Biochemist: The target is the Ubiquinol-cytochrome c chaperone domain-containing protein from Trebouxiophyceae.

Target sequence: MDLEYRFATTYSLLCLHVWLILVRLRAEGKDGRALAQMMYENFQEDVELRVRAEGVKVRVGKWLTDLEKNFYGSSMAYDQALKGEGDLTEALLRNVYGLDSGKRKRAEALAKYVQREVACLAMTDSEAVMSGQVRFSTDFL

Starting binder: SKYEKGLALLSLALLGTFLIEAIEEGDEEMVEVLKKMAENPDVHVEAVKEWRRSLKGESESEAVEKLKKIEKARLAKQ

Computed backbone of the complex, before any changes:
Amino acid sequence: MDLEYRFATTYSLLCLHVWLILVRLRAEGKDGRALAQMMYENFQEDVELRVRAEGVKVRVGKWLTDLEKNFYGSSMAYDQALKGEGDLTEALLRNVYGLDSGKRKRAEALAKYVQREVACLAMTDSEAVMSGQVRFSTDFL
Amino acid sequence: SKYEKGLALLSLALLGTFLIEAIEEGDEEMVEVLKKMAENPDVHVEAVKEWRRSLKGESESEAVEKLKKIEKARLAKQ
């Protein structure tokens, strides 16, 4: 397994989970936007550390810009899928699994996970979310 | 603080990411470790802070020992 492939997969899954939390925070108004901004800033710092840990010493800014574009593109695809204006499995197959048709069953399972986590987060108390006391399900199915 | 709460939410996102990866790799030991971390928010926040310190060249022995216990998966190969 080469480093570039593993990094891309990990990053794509991280984008997905950041997006899940951001979706929930949209329902918390002004306080939710403030917390979302703080989480996003921590996310940007984590991404830079990971890029540098991969040994990138030159053009780090370009790497970070490209990854940010990927995050926003992925987030838009997931948002459209939640509205019924896109296919969530196909978005995940493209963004997480690189359109590898051998991974379609994984993309289908991940889509079920995403839909379940969106619903679970929506039902989670505001106080738990705003204090950072939220959990993702440990049941992948 | 808002910084701490934002870091806690990022730690949750990282935990979910690693859990999916461990499941897909069939790493049952790491799955159990990550499930226990998910039940203890203070633990996974501290693990992220220790990981960040190790990347910034802080004391390797203390941070790495805690990270090695929590993260048995191949981070450098993930």

Structural biologist: Every structure here is computed, and every verdict on binding comes from a prediction rather than a measurement.

Biochemist: What do the binder replacements K2P, L7F, K35R and E39I do?

Structural biologist: They are predicted to be harmless, so the start remains the running best. In helix 1, P2 settles against target M38, and F7 meets target N42 as leucine did. In helix 2, R35 and I39 form backbone-mediated hydrogen bonds with target T138 and R135, without net benefit.

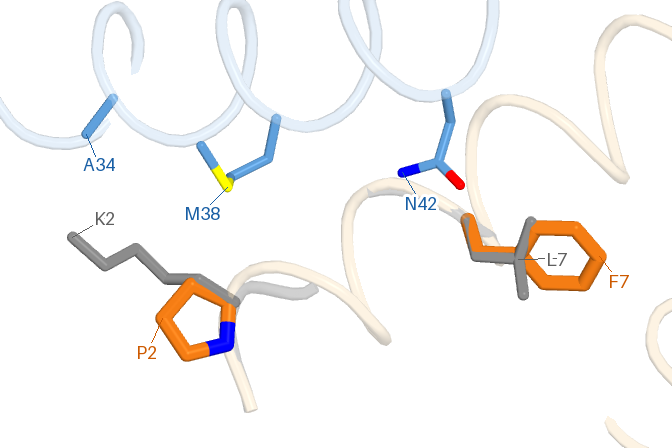
K2P and L7F near target A34, M38 and N42, with old side chains gray, new ones orange and target residues blue. Each close-up shows one of several predicted models, with close polar atoms joined by dashes; the description keeps to bonds found in a majority of the models.

Biochemist: How about K2I with Y3M?

Structural biologist: The pair is predicted to be harmless and is not kept. I2 packs against target A34, L35 and M38, which lysine only brushed, while M3 keeps target M38 but loses N42. Extra hydrophobic contact at this tip brings no overall gain.

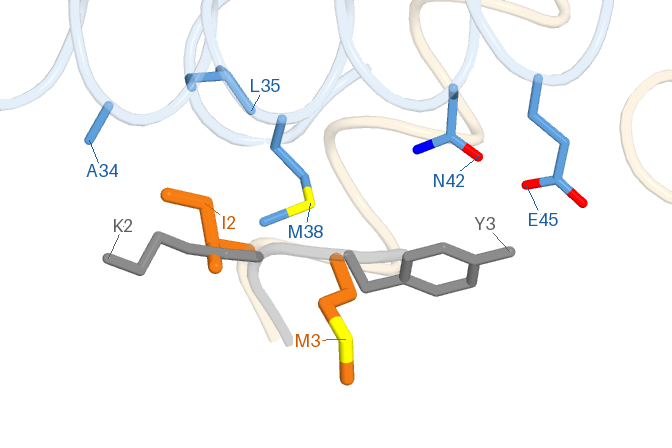
K2I and Y3M beside target A34, L35, M38 and N42.

Biochemist: And G6R, A38G, P41G and A76L?

Structural biologist: That candidate is predicted to be harmful. Arginine presses against target M38 and N42 where glycine barely reached, and may crowd them: binder L7 loses target N42. G41 also gives up proline's contact with target Q133. G38 gains a backbone hydrogen bond to target R135, and position 76 stays off the interface.

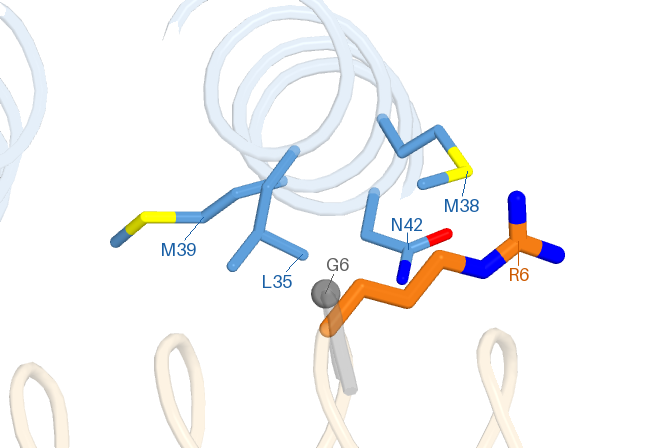
G6R among target L35, M38, M39 and N42.

Biochemist: What follows from L10Y and E21R?

Structural biologist: A harmless result is predicted, and neither carries forward. Y10 keeps leucine's contacts with target N42 and F43, reaches target L14 and V18, and hydrogen-bonds to target D46. R21 preserves the hydrogen bond to target T10 but brings positive charge near target R6. Gain and cost may cancel.

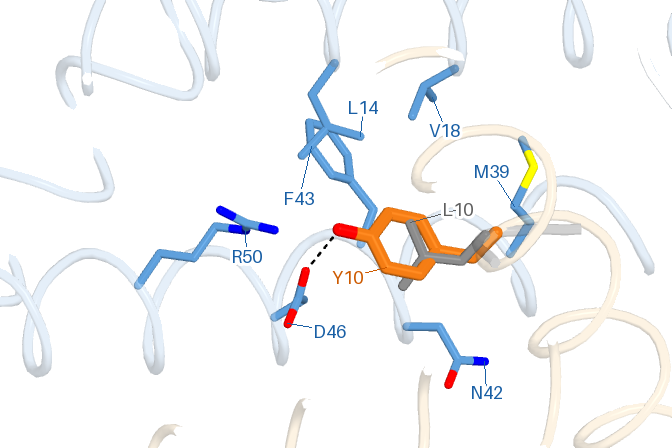
L10Y with target L14, V18, N42, F43 and D46.

Biochemist: Take G6N, L10R, F18Y and E21S.

Structural biologist: These are predicted to be very harmful. R10 loses target F43 and puts a charge where leucine and tyrosine offer nonpolar surface. S21 is too short to retain the bond to target T10. New hydrogen bonds, from N6 to target N42 and Y18 to target R50, apparently cannot compensate.

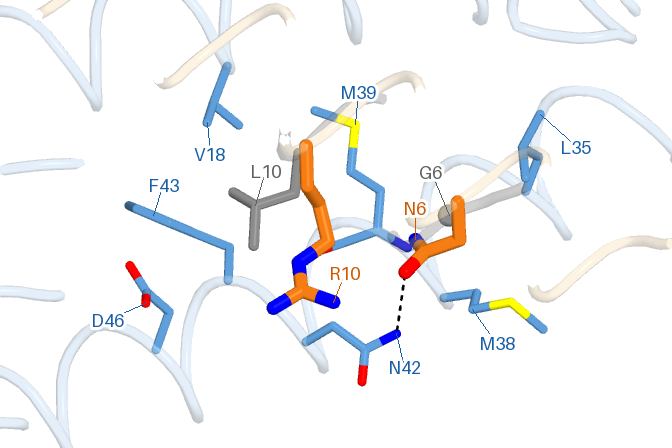
L10R and G6N near target M39, N42 and F43.

Biochemist: What about K5I and A38L?

Structural biologist: They are predicted to be harmless, leaving the running best unchanged. I5 adds target L35 to lysine's contact with S131. L38 reaches target T138, but binder L19 loses that same residue, so packing seems merely redistributed.

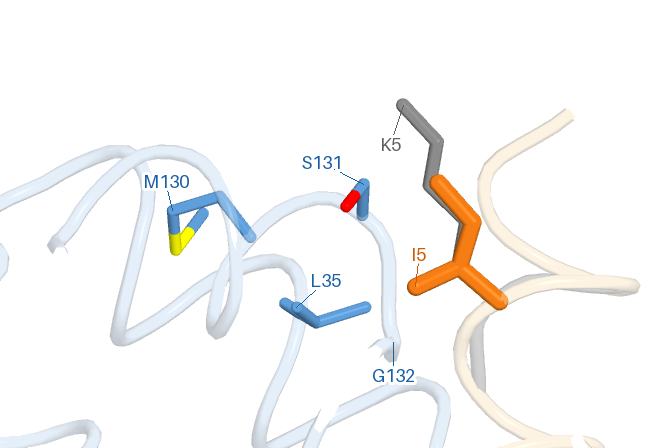
K5I beside target L35 and S131.

Biochemist: How do Y3L, L7T, A13L and R52N fare?

Structural biologist: The prediction is very harmful. L3 and T7 barely reach target N42, and N52 in helix 3 loses arginine's hydrogen bonds to it and the salt bridge to target E45. L13 extends beyond alanine's partners, target H17 and V18, to M39, perhaps overfilling a snug site.

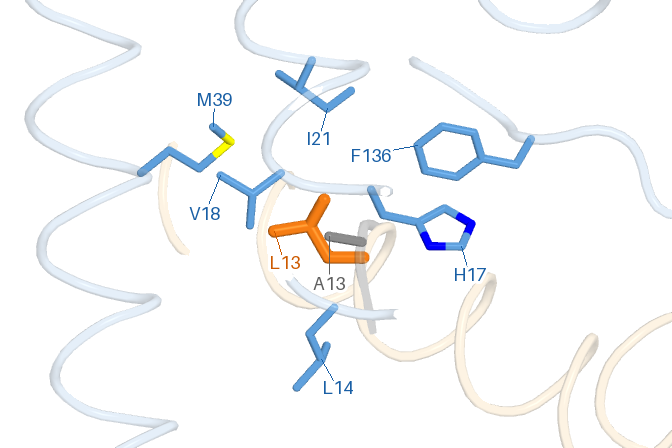
A13L against target H17, V18 and M39.

Biochemist: Suppose we combine G6Q, L12V, E24K and K35G.

Structural biologist: The combination is predicted to be harmful. E24K removes a salt bridge to target R106 and a hydrogen bond to target Y97, a plausible cost of reversing the charge. Q6 adds bulk against target M38 and M39, V12 loses target R135, and G35 loses target T138, so the blame may be shared.

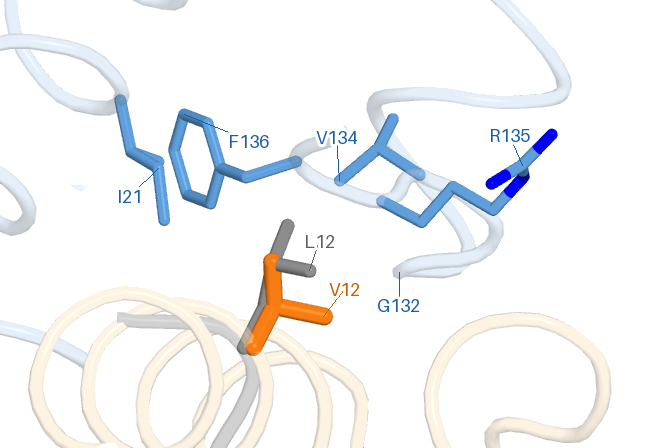
L12V near target I21, V134, R135 and F136.

Biochemist: And L9G, P41L, A76V and K77H?

Structural biologist: They are predicted to be very harmful, and the binder cannot be placed reliably. L9 normally nestles among target I21, L35, M39 and G132; glycine would empty that hydrophobic site and could loosen helix 1. P41 had touched target Q133, while positions 76 and 77 had no stable partner, making L9G my main suspect.

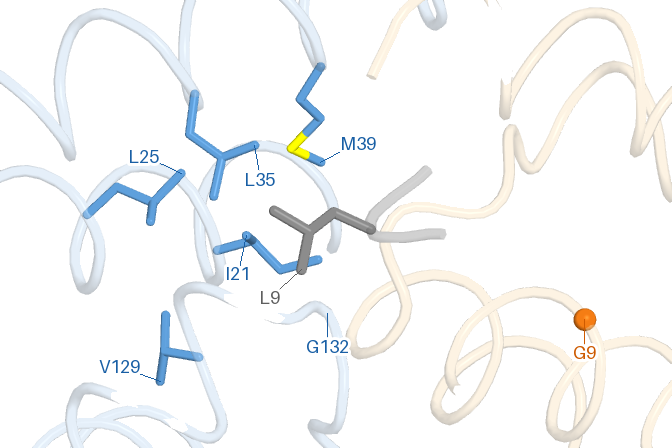
L9G laid onto the earlier design's pose, with target I21, L35, M39 and G132.

Biochemist: What happens with A8G, L19N, E24R and E39M?

Structural biologist: This set is predicted to be harmful. R24 faces target R106 with a like charge and loses target Y97, again suggesting that an acid suits this spot. Polar N19 largely lets go of target T138. Positions 8 and 39 had only marginal contacts to begin with.

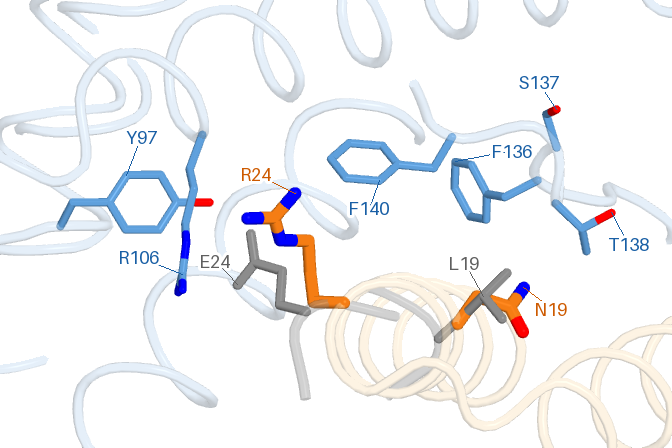
E24R and L19N near target Y97, R106 and T138.

Biochemist: Consider A13W, G16N, T17W and E21Y.

Structural biologist: They are predicted to be very harmful, with no trustworthy placement to inspect. Originally, small A13 and G16 lie by target H17, T17 hydrogen-bonds to that histidine and the backbone of target L13 and L14, and E21 bonds to target T10. Larger side chains probably cannot fit this close approach.

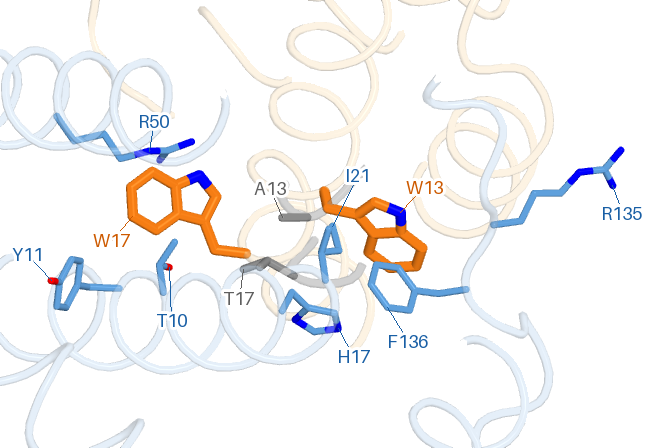
T17W and A13W laid onto the earlier design's pose, near target T10, H17 and I21.

Biochemist: How about Y3H, A13L, L19F and R52A?

Structural biologist: Very harmful, according to the prediction. H3 barely meets target M38 and N42, A52 loses all of arginine's contacts, and F19 retains target T138. L13 reaches further than alanine, to target I21 and M39. As in the earlier A13L candidate, positions 3 and 52 change too, so crowding remains an inference.

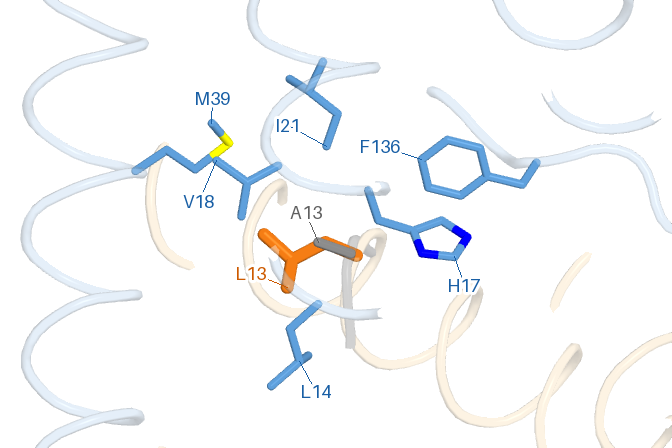
A13L among target H17, V18, I21 and M39.

Biochemist: What do A76I and Q78D do?

Structural biologist: Both together are predicted to be harmless and are not retained. These C-terminal positions have no lasting target contact before or after. Binder L12 loses target I21 even here, so that contact looks dispensable.

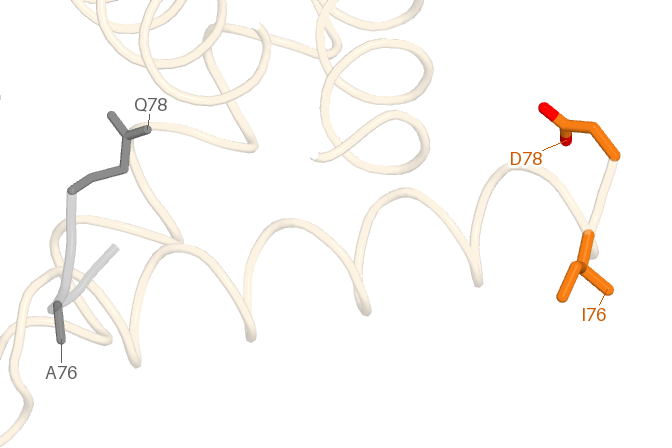
Q78D and A76I, with the old binder laid onto the new pose and no target residue close enough to draw.

Biochemist: And L14G with I20V?

Structural biologist: That pair is predicted to be harmful. Binder L14 packed against target L14 and D46, which glycine essentially abandons. V20 keeps isoleucine's partners, target L13, L110 and Y113, so the missing leucine, or glycine's flexibility within a helix, is the likelier cause.

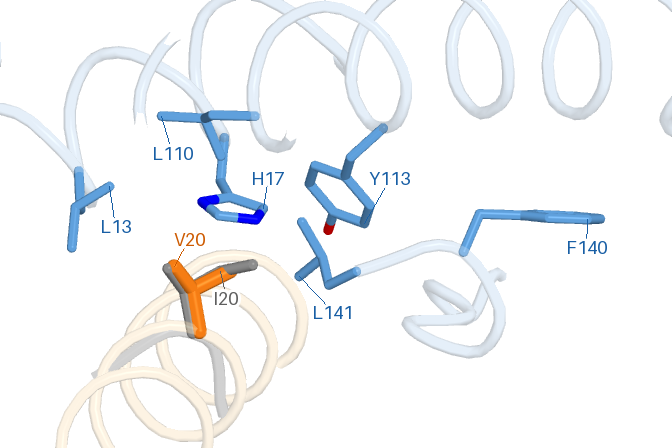
I20V against target L13, L110 and Y113.

Biochemist: What comes of L12M and S61T?

Structural biologist: They are predicted to be very helpful, giving a new running best. T61 in helix 4 hydrogen-bonds to target E4, where serine had no stable contact. Binder E58 gains a backbone bond to target A53, and binder E21 a salt bridge to target R6. M12 keeps only target V134 of leucine's partners, so its contacts do not explain the gain. Engaging helix 4 and the preceding loop may, though neither replacement is tested alone.

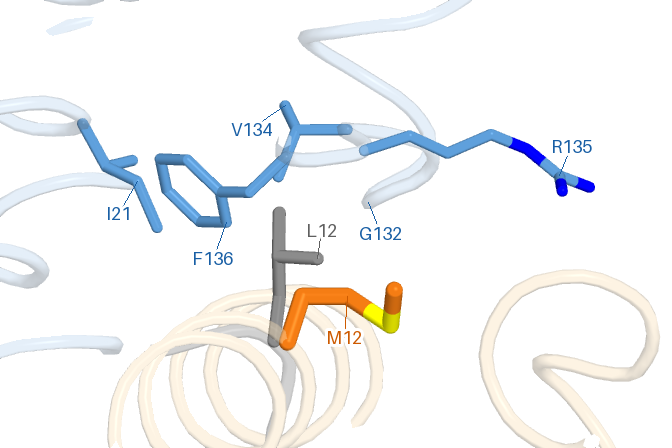
L12M near target I21, V134, R135 and F136.

Biochemist: On that background, what about K2Y, L55Y, E60K and T61S?

Structural biologist: The candidate is predicted to be harmful. K60 loses glutamate's salt bridge to target R50 and backbone bonds to target E4 and E54, while S61 lets go of target E4. Y2 bonds to target D31 and Y55 packs against target L49 and A53, but these seem poor substitutes for the helix 4 contacts.

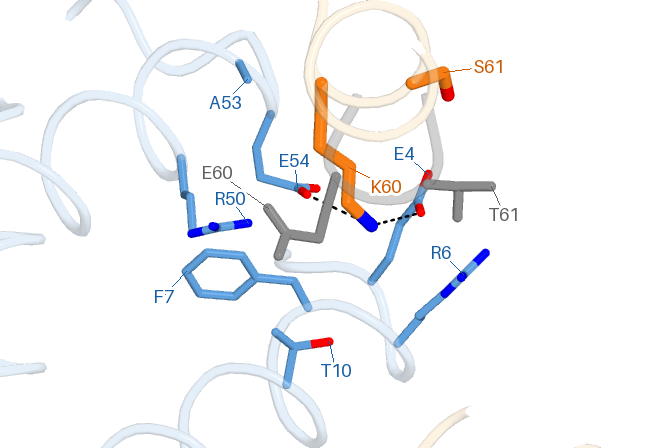
E60K and T61S near target E4, R6, R50 and E54.

Biochemist: And K2N, A63Q, V64I and E71M?

Structural biologist: These are predicted to be helpful, and all join the running best. Q63 hydrogen-bonds to the backbone of target R50, which alanine did not reach, and I64 packs against target R6, which valine only grazed. N2 trades target A34 and L35 for M38; M71 has no stable partner. Longer side chains on helix 4 plausibly extend its hold.

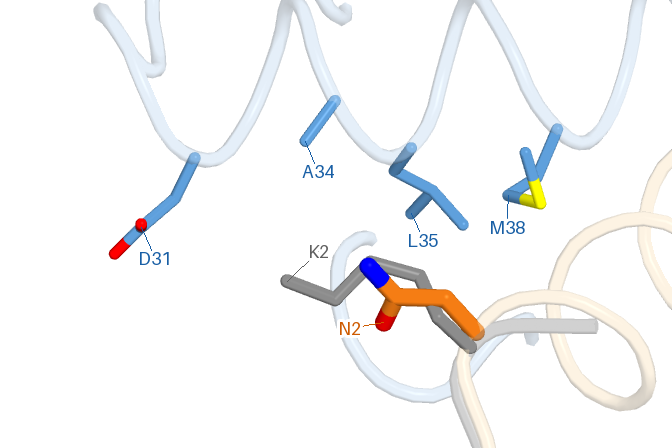
K2N beside target A34, L35 and M38.

Biochemist: How do L10I, L14H, R52Y and E58Q compare?

Structural biologist: They are predicted to be harmless and are left out. I10 keeps target N42 and F43, exchanging D46 for M39. H14 still packs against target L14, and both it and Y52 hydrogen-bond to target D46, perhaps offsetting the lost salt bridge to target E45. Q58 preserves the bonds to target A53 and E54, which use only its backbone.

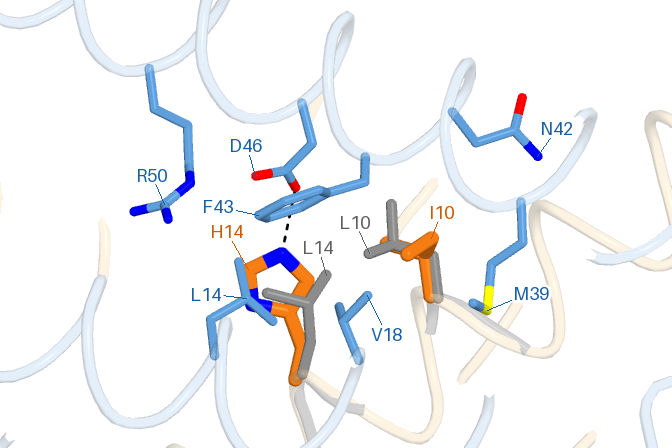
L10I and L14H near target L14, N42, F43 and D46.

Biochemist: What about L7N, L19M, R52S and G57F?

Structural biologist: Harmless is the prediction, so the running best stands. N7 barely meets target N42, M19 retains target T138, and F57 swaps a backbone bond to target A53 for packing against target K57. S52 loses the salt bridge to target E45, suggesting that R52 is not essential on this background.

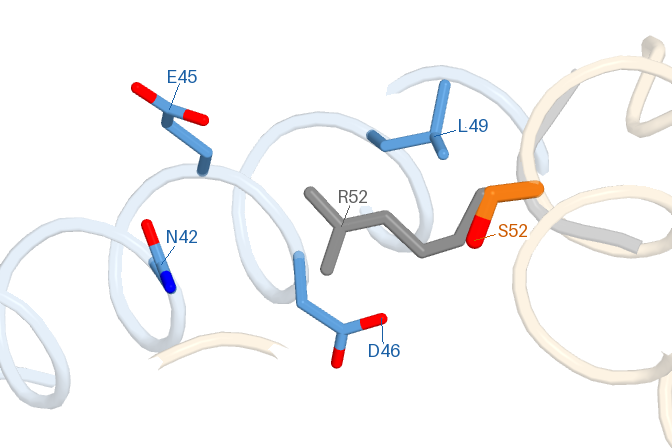
R52S near target E45 and L49.

Biochemist: Which design is best overall?

Structural biologist: The one carrying L12M, S61T, K2N, A63Q, V64I and E71M. It has a confidently modelled interface and is predicted to bind far better than the start.

Final binder: SNYEKGLALLSMALLGTFLIEAIEEGDEEMVEVLKKMAENPDVHVEAVKEWRRSLKGESETEQIEKLKKIMKARLAKQ

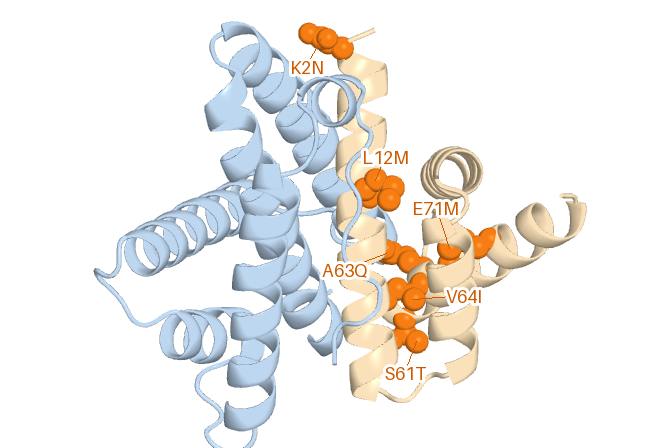
The final complex, with the target pale blue, the binder pale orange and side chains that differ from the start as orange spheres.

Biochemist: So what does this target want from a binder?

Structural biologist: The predictions favor a closely fitted helix 1, although grouped replacements make each position's role an inference. It offers L9 to target I21, L35 and M39, a nonpolar or aromatic residue at 10 to target F43, a substantial side chain at 14 to target L14, and I20 to target L13 and Y113. Binder positions 6, 13 and 16 stay small, T17 hydrogen-bonds to target H17, and acidic E24 faces target Y97 and R106. M12 beside target V134 accompanies the largest gain.

They also favor support from helix 4: binder E60 and Q63 at target R50, T61 at target E4, and I64 against target R6. They disfavor glycine at binder positions 9 and 14, bulk at 6, 13 and 17, and positive charge at 10, 24 and 60.